This lesson follows a nanobody as it is altered to fit the EthD domain-containing protein from Sphingomonas, and the sequence shown may be only one domain of that protein.

Target, the Sphingomonas EthD domain-containing protein: MTIAFAVPRGRTAGNLAPPPPFEQRIVPPAAPGRGQIMVKFTILLKRKPSLTHDQFVEHHRNIHADLFMSVAVVKATVRRYVQQHALPVELPGMPPVKYDGVTELWFDDVEALERCFSDSEYLQRIRPDEESFLDLHGCDFIVSRENVVKA

Starting binder, a nanobody of 126 residues: EVQLVESGGGLVQAGDSLRLSCTASGRDSGFLIAAWFRQAPGKEREFVSVIRQLFGSTDYADSVRGRFSISADSAKNTVYLQMNSLKPEDTAVYYCAVTSSLRNKGYHRPSKYKHWGQGTQVTVSS

A model of the two together, with the target as the first chain:
């Protein structure tokens, strides 16, 4: 990006007046440290038996995602949200895949995850939608920490 | 700030059914795990049943398995205990308890629950 504005570079004249209080400084987010490792909630999704895989994908992508992101506690606690949808591939020597998709959610810690999923708005708005398209008893999950080996 | 109110207790005869309700209210009254406990006179509070809301898994004490059924209505912030084929040994004060902590692996222990109802009496006569 080319920034074209006439700021005097050779002089620190900009230090003559303090910046306004509310714009005093914009601090870029620090890189995650050892004690700030995020928590990942991975959900292996099985569709309701009444749906085809394509119907599940359409609902998950186009209805559930928008609903999920509309809820205030989700906006406040979920740092990254990724959906994966199974492809019709067969791996030789492996059992057939039993899940239709994966949801990956990143939280600052387990307490944030707990706060998200126990929230009254979540339980009243999002949970009924989950019941409409998922076989919840057939889903699996893991709460984990990532180790990024190659980014 | 979370308040739990049980209802549905009463005096019934052996073989009868009752349905207990427990409604959570107040600020931040949502919960992820709900359980029923009971306490007969002179005995310690004992586990009856648990439901985990995220994926709907349930568990029961052996003494009630097959006769009692726990369920939840998340929209109403309410948990239920359907009690069928009641026996005189089911006589107790029944308490609901809730927690939002996923780190509560000891869900059979009363000490793992943050919020408790006042209890509702169930009396089963022969």
């Amino acid at each position: 990006m080319t920034i074209a504005f006439a700021v005097p570079r050779g002089r620190t004249a900009g230090n003559l007046a303090p910046p306004p209080p509310f714009e005093q400084r914009i601090v870029p987010p620090a890189a995650p440290g050892r004690g700030q490792i995020m928590v990942k909630f991975t959900i292996l999704l099985k569709r309701k038996p009444s749906l085809t895989h394509d119907q599940f994908v359409e609902h998950h992508r186009n209805i559930h995602a928008d609903l999920f992101m509309s809820v205030a506690v989700v906006k406040a606690t979920v740092r990254r949200y990724v959906q994966q949808h199974a492809l019709p591939v067969e791996l030789p020597g492996m059992p057939p895949v039993k899940y239709d998709g994966v949801t990956e959610l990143w939280f600052d810690d387990v307490e944030a995850l707990e706060r998200c999923f126990s929230d009254s708005e979540y339980l009243q708005r999002i949970r009924p939608d989950e019941e409409s398209f998922l076989d919840l008893h057939g889903c699996d999950f893991i709460v984990s920490r990532e180790n990024v080996v190659k980014a | 700030e979370v308040q739990l109110v049980e209802s549905g207790g009463g005096l019934v005869q052996a073989g009868d059914s009752l349905r207990l309700s427990c409604t959570a209210s107040g600020r931040d009254s949502g919960f992820l795990i709900a359980a029923w406990f009971r306490q007969a006179p002179g005995k310690e509070r004992e586990f009856v049943s648990v439901i985990r809301q995220l994926f709907g898994s349930t568990d029961y004490a052996d003494s009630v398995r097959g006769r009692f059924s726990i369920s939840a209505d998340s929209a109403k912030n309410t948990v239920y205990l359907q009690m069928n084929s009641l026996k005189p040994e089911d006589t107790a004060v029944y308490y609901c308890a809730v927690t939002s902590s996923l780190r509560n692996k000891g869900y059979h222990r009363p000490s793992k629950y943050k919020h408790w109802g006042q209890g509702t009496q169930v009396t089963v006569s022969s």

The site on the target combines helix and strand. Its helices supply greasy residues such as V110, L113, F117, L123 and L136, set among charged and polar ones: E114, S118, R127, E131 and H137. Its strands add a hydrophobic patch of F41, F141 and V143. A binder here has to cover oily surface while staying on good terms with charges of both signs. The nanobody meets the site mainly through its three variable loops, CDR1, CDR2 and CDR3.

Every structure and every effect below comes from computation, by scoring modelled interfaces, and none has been tested in the laboratory. Each candidate is built on the parent, meaning the best design so far, and replaces it only if predicted binding improves.

Problem: The first candidate carries the substitution L102->H in CDR3 of the binder. How does exchanging this leucine for a histidine affect predicted binding?

Solution: It is predicted to diminish binding greatly, so the starting design remains the parent. In the parent, L102 lies against the target's E114 and also gives it a hydrogen bond through the binder's backbone. With H102 the model finds no placement it trusts, so the new contacts cannot be read. A likely reason is that histidine is more polar than leucine and replaces its greasy surface poorly.

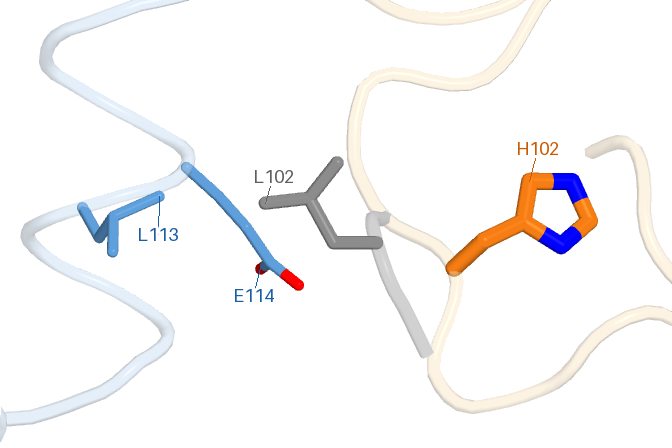
Candidate L102->H laid onto the earlier design's pose near target residues L113 and E114, with the old side chain gray, the new one orange and the target's residues blue. These views use one predicted model apiece and draw its polar contacts as dashes; some don't hold up in repeat predictions, and the text doesn't count them.

Problem: Next comes L32->F in CDR1, which trades a leucine for a larger, aromatic side chain. What happens to predicted binding?

Solution: A large loss is expected, and the parent stays unchanged. L32 nestles against F117 and S118 on the target. F32 leaves the model without a reliable arrangement of the two proteins. Perhaps the flat, bulky ring is too big for the space leucine fills, though without a dependable pose this remains a guess.

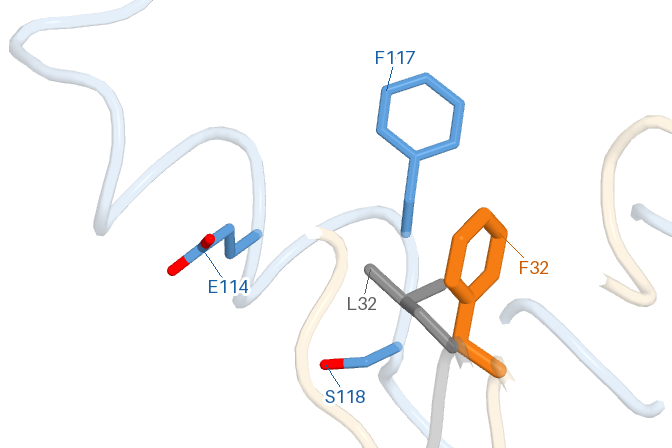
Candidate L32->F, shown with target residues E114, F117 and S118.

Problem: In CDR2, the candidate G56->R puts a long, positively charged side chain where the parent has none. Does predicted binding rise, fall or hold?

Solution: It holds: the candidate is predicted to leave binding about the same, and the parent is kept. G56 only brushes the target's R127 and H137. R56 does much more, forming a salt bridge with E131 and resting on H137, but it also brings its positive charge close to that of R127. The attraction and the repulsion may roughly cancel.

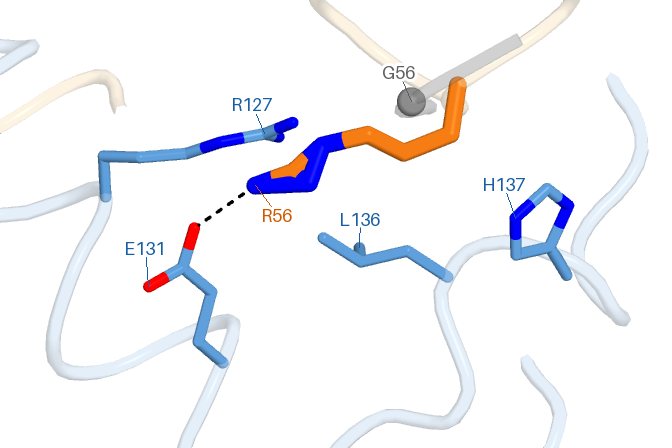
Candidate G56->R, shown with target residues R127, E131, L136 and H137.

Problem: Back in CDR1, the candidate L32->Y offers an aromatic ring that also carries a hydroxyl group. How does it compare with the parent's leucine?

Solution: Badly, by a wide margin: it is predicted to diminish binding, and the parent is retained. The leucine's contacts with F117 and S118 are the ones at stake, and the model of Y32 gives no trustworthy pose to show what replaces them. Tyrosine is, like phenylalanine, a much larger side chain than leucine, so a shortage of room is a plausible explanation.

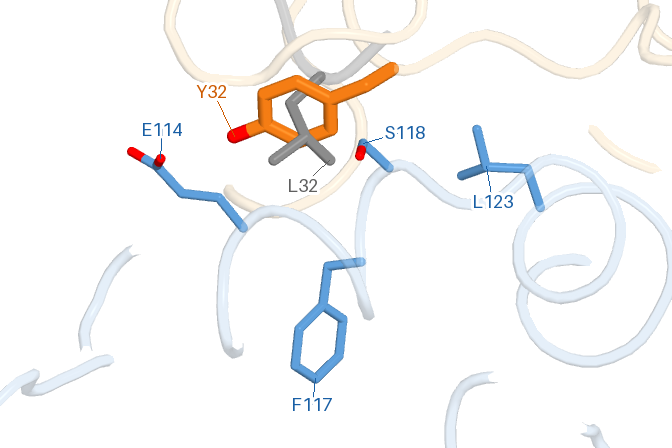
Candidate L32->Y, shown with target residues E114, F117, S118 and L123.

Problem: One position earlier in CDR1, the candidate F31->L replaces an aromatic ring with an aliphatic side chain. What is the effect on predicted binding?

Solution: The substitution is predicted to diminish binding, and the parent does not change. Both F31 and L31 graze S118 and L123 only lightly, so the direct contacts hardly differ. Elsewhere, the binder's S74 now rests on R127, while its D28 comes near the target's D119, a pairing of two negative charges. Loss of the aromatic ring may matter, but the contacts do not settle it.

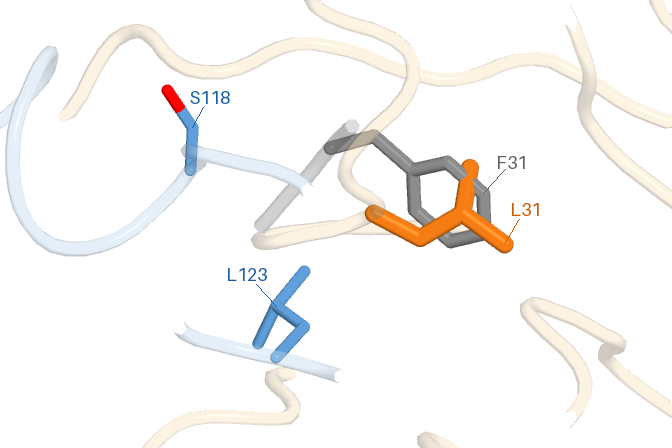
Candidate F31->L, shown with target residues S118 and L123.

Problem: The candidate F31->V makes the same CDR1 side chain smaller still. Where does predicted binding go?

Solution: Down, and the parent stands. V31 keeps the same faint touch on S118 and L123 that F31 has, yet the whole binder settles in a somewhat different position. Valine has neither the ring nor the bulk of phenylalanine, which could weaken the support this part of the loop provides. That is an inference, since the listed contacts at this position are unchanged.

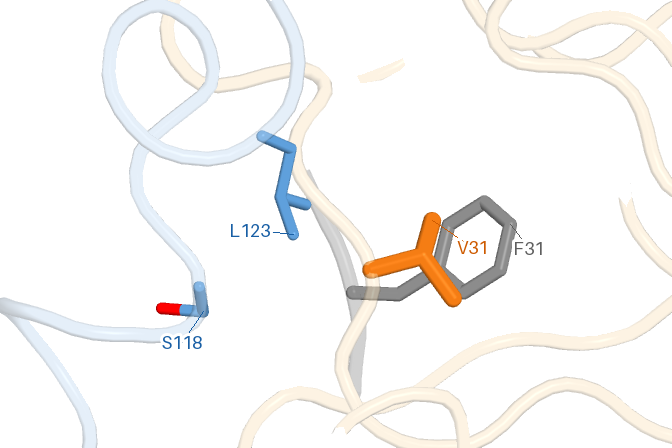
Candidate F31->V, shown with target residues S118 and L123.

Problem: In CDR2, the candidate G56->V gives the glycine position a compact, greasy side chain. Is this an improvement on the parent?

Solution: Yes, it is predicted to boost binding, and V56 becomes part of the new parent. Where G56 barely reaches R127 and H137, V56 presses against L136 and H137. There is a price: L54 gives up its backbone hydrogen bond to R127, and F55 no longer touches I43 or C139. The likely gain is hydrophobic surface buried against L136, with no charge set beside R127.

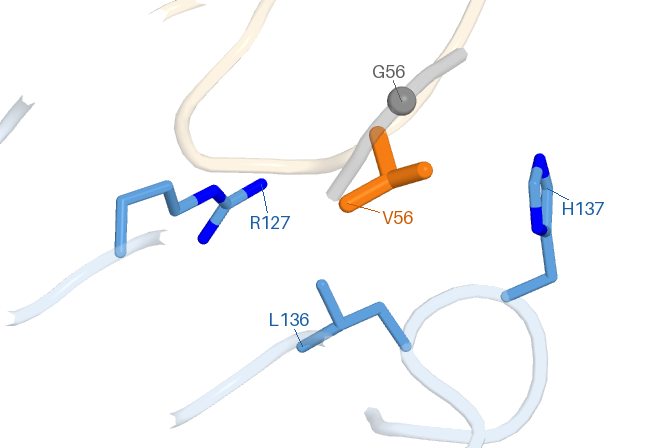
Candidate G56->V, shown with target residues R127, L136 and H137.

Problem: The candidate L32->I keeps the CDR1 side chain aliphatic and the same size, changing only where it branches. Does so small a change register?

Solution: It does: binding is predicted to improve, and the parent now carries I32 alongside V56. Both L32 and I32 lie against E114, F117 and S118. The binder shifts, however, so that F55 gains contact with V143 and V56 gains contact with F141. Isoleucine's different shape may suit the pocket better, with the added strand contacts following from the shift.

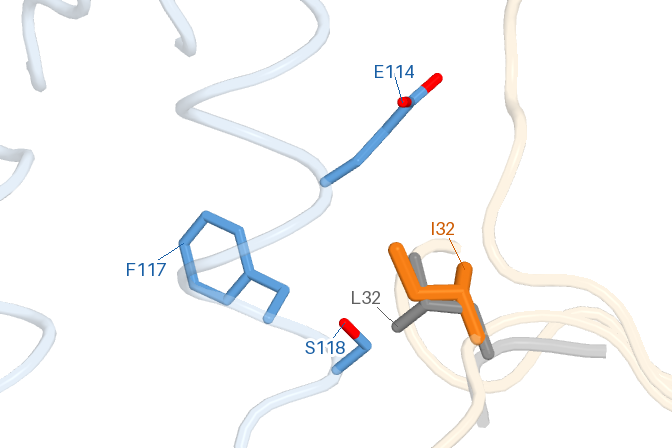
Candidate L32->I, shown with target residues E114, F117 and S118.

Problem: The candidate V56->L lengthens the side chain at the CDR2 position that now holds valine. What does the extra length do?

Solution: It is predicted to diminish binding, leaving V56 in the parent. L56 still packs on L136 and H137 but loses F141. The pose moves too, and F55 swaps its contact with V143 for ones with I43 and C139. Leucine is just as greasy as valine, so size and shape, rather than polarity, seem the likelier cause.

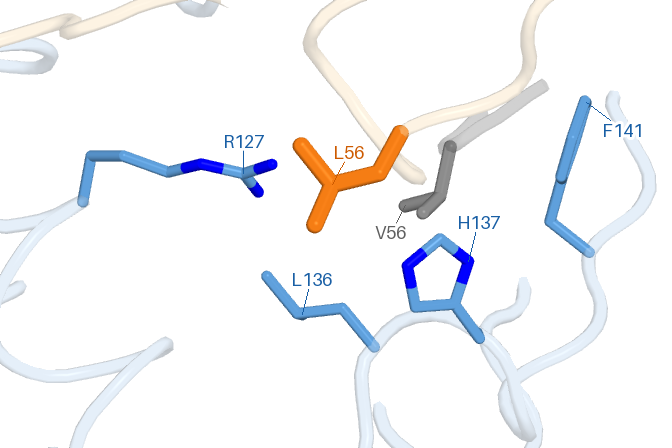
Candidate V56->L, shown with target residues R127, L136, H137 and F141.

Problem: In CDR3, the candidate S101->A removes a hydroxyl group and leaves a small methyl. Does predicted binding notice?

Solution: It drops, and the parent is unchanged. S101 and A101 both make only passing contact with E114. The pose shifts, bringing a hydrogen bond between the binder's S100 and the target's S118 but costing F55 its contact with V143. That lost hydrophobic contact may contribute, although the contacts alone do not fully explain the result.

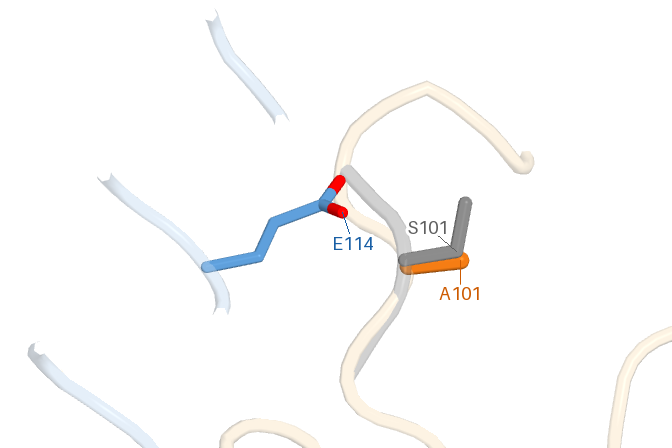
Candidate S101->A, shown with target residue E114.

Problem: The candidate F31->M puts a long, flexible, non-aromatic side chain at the CDR1 phenylalanine position. How does the design respond?

Solution: With a large predicted loss of binding, so F31 stays in the parent. M31 touches L123 faintly and no longer reaches S118. The pose changes widely: I32 leaves E114 for L123, F55 loses V143, V56 loses F141, and D28 sits near the like-charged D119. N77 gains contact with Q124. Methionine lacks phenylalanine's rigid ring, which may be part of what holds this arrangement together.

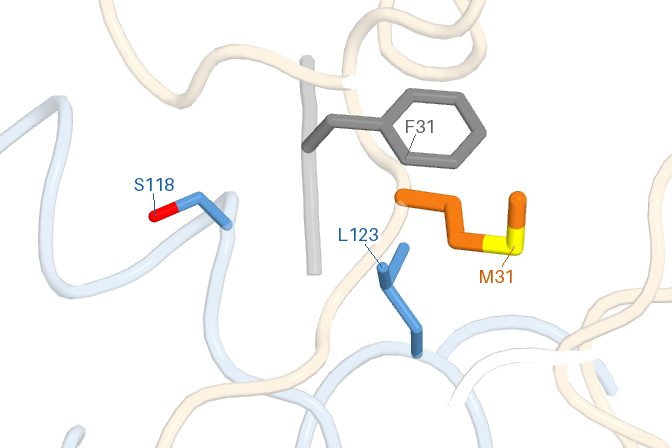
Candidate F31->M, shown with target residues S118 and L123.

Problem: The candidate R52->N, in CDR2, exchanges a long, positively charged side chain for a short, neutral one. What follows?

Solution: Binding is predicted to improve, and N52 joins V56 and I32 in the parent. Neither R52 nor N52 makes a lasting contact with the target, though the pose does shift. The benefit must therefore be indirect, if it is real, and the contacts do not reveal its source.

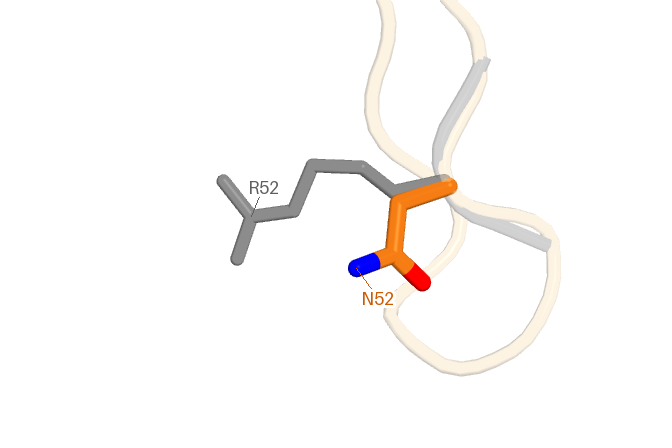
Candidate R52->N, at a position with no target residue close enough to be drawn.

Problem: In CDR3, the candidate N104->S substitutes one small polar side chain for another. Which way does predicted binding move?

Solution: Neither way to speak of; it is expected to be about the same, and the parent is kept. N104 has no steady contact with the target, and S104 has none either. A mild polar exchange away from the target's surface could well be neutral.

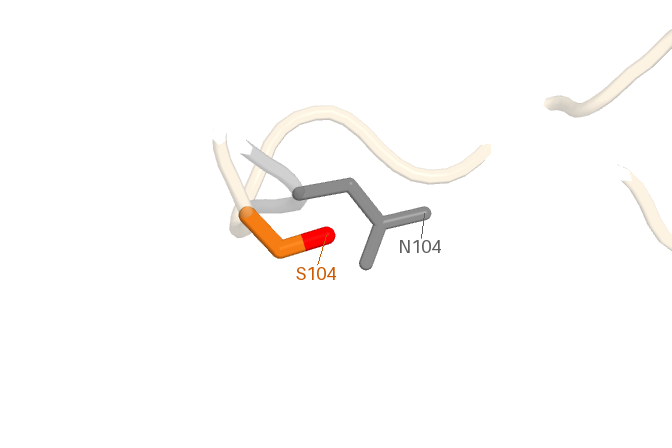
Candidate N104->S, at a position with no target residue close enough to be drawn.

Problem: The candidate G30->E places a negatively charged side chain at a bare glycine in CDR1. What does the model expect?

Solution: A heavy loss of binding, which leaves the parent as it is. G30 lightly touches S118, S120 and L123, while E30 packs on S120 and L123. Yet the pose shifts, and framework residue S74 loses both its side-chain hydrogen bond to the backbone of L123 and its contact with R127. Setting a charged group against greasy L123 is probably unfavorable.

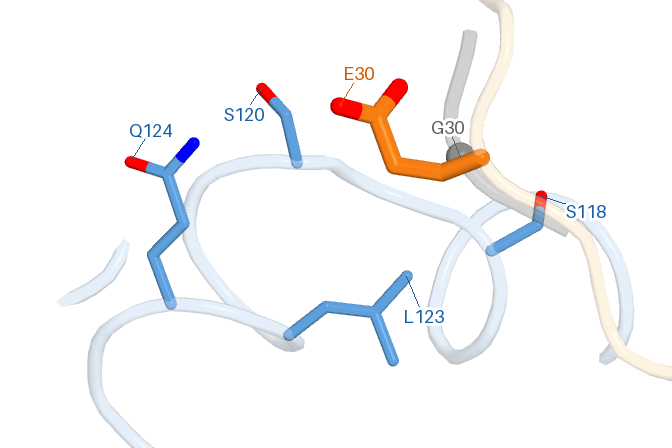
Candidate G30->E, shown with target residues S118, S120, L123 and Q124.

Problem: The candidate I32->L returns leucine to CDR1, now in a parent that also carries N52 and V56. Does the choice between these two side chains still matter?

Solution: It does: the substitution is predicted to diminish binding, and I32 remains in the parent. Both side chains pack on E114, F117 and S118, so a list of contacts cannot separate them. Since the two are equally greasy and alike in size, the difference in branching is the likeliest reason.

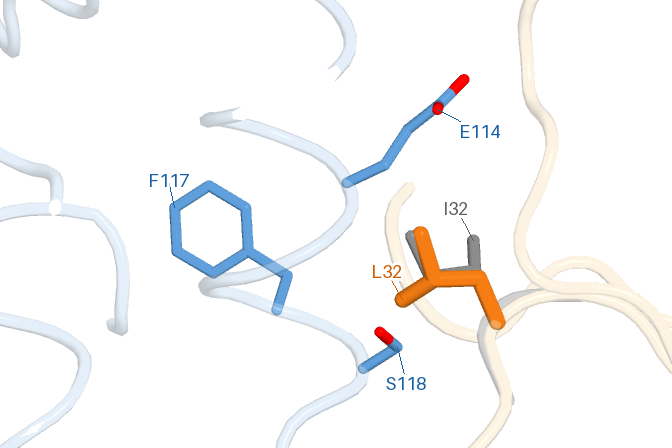
Candidate I32->L, shown with target residues E114, F117 and S118.

The best design overall is therefore the parent carrying L32->I, R52->N and G56->V, with a large predicted gain in binding over the starting nanobody: EVQLVESGGGLVQAGDSLRLSCTASGRDSGFIIAAWFRQAPGKEREFVSVINQLFVSTDYADSVRGRFSISADSAKNTVYLQMNSLKPEDTAVYYCAVTSSLRNKGYHRPSKYKHWGQGTQVTVSS

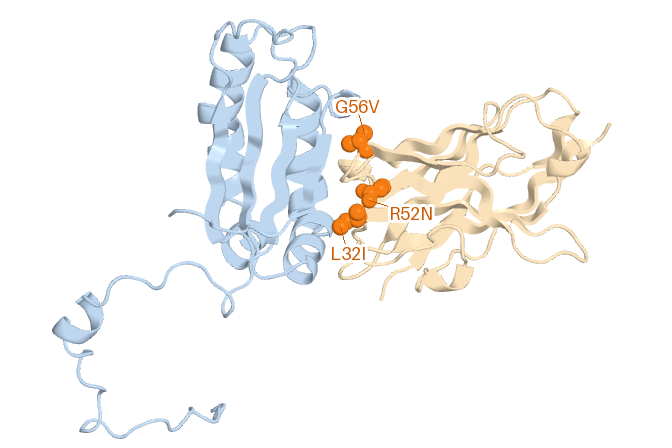
The whole final complex, with the target pale blue, the binder pale orange, and the side chains that differ from the start as orange spheres.

What does this target want from a binder? In CDR1, the predictions favor isoleucine at position 32, against E114, F117 and S118; leucine is workable but weaker, and the aromatic rings tried there fare far worse. They also favor keeping F31, since leucine, valine and methionine all lose ground despite its slight contacts, and leaving G30 free of a negative charge.

In CDR2, position 56 does best with a compact greasy side chain facing L136, H137 and F141. Valine beats glycine and leucine, while arginine gains nothing over glycine, perhaps because R127 is close by. Next to it, F55 covers F41, F141 and V143, and L54 covers F41 and F117. Q53 holds R127 through a backbone hydrogen bond. These three are never varied, so their importance is inferred from contacts alone. Asparagine is favored over arginine at position 52, for reasons that remain unclear.

In CDR3, L102 is better kept than changed to histidine, and S101 than changed to alanine, while position 104 tolerates serine. R103 packs on V110 but is untested. In the framework, S74 bonds to the backbone of L123 and touches R127, contacts worth preserving. Overall, the predictions favor well-shaped greasy side chains over the helix and strand patches, and caution about placing positive charge near R127 or negative charge near L123.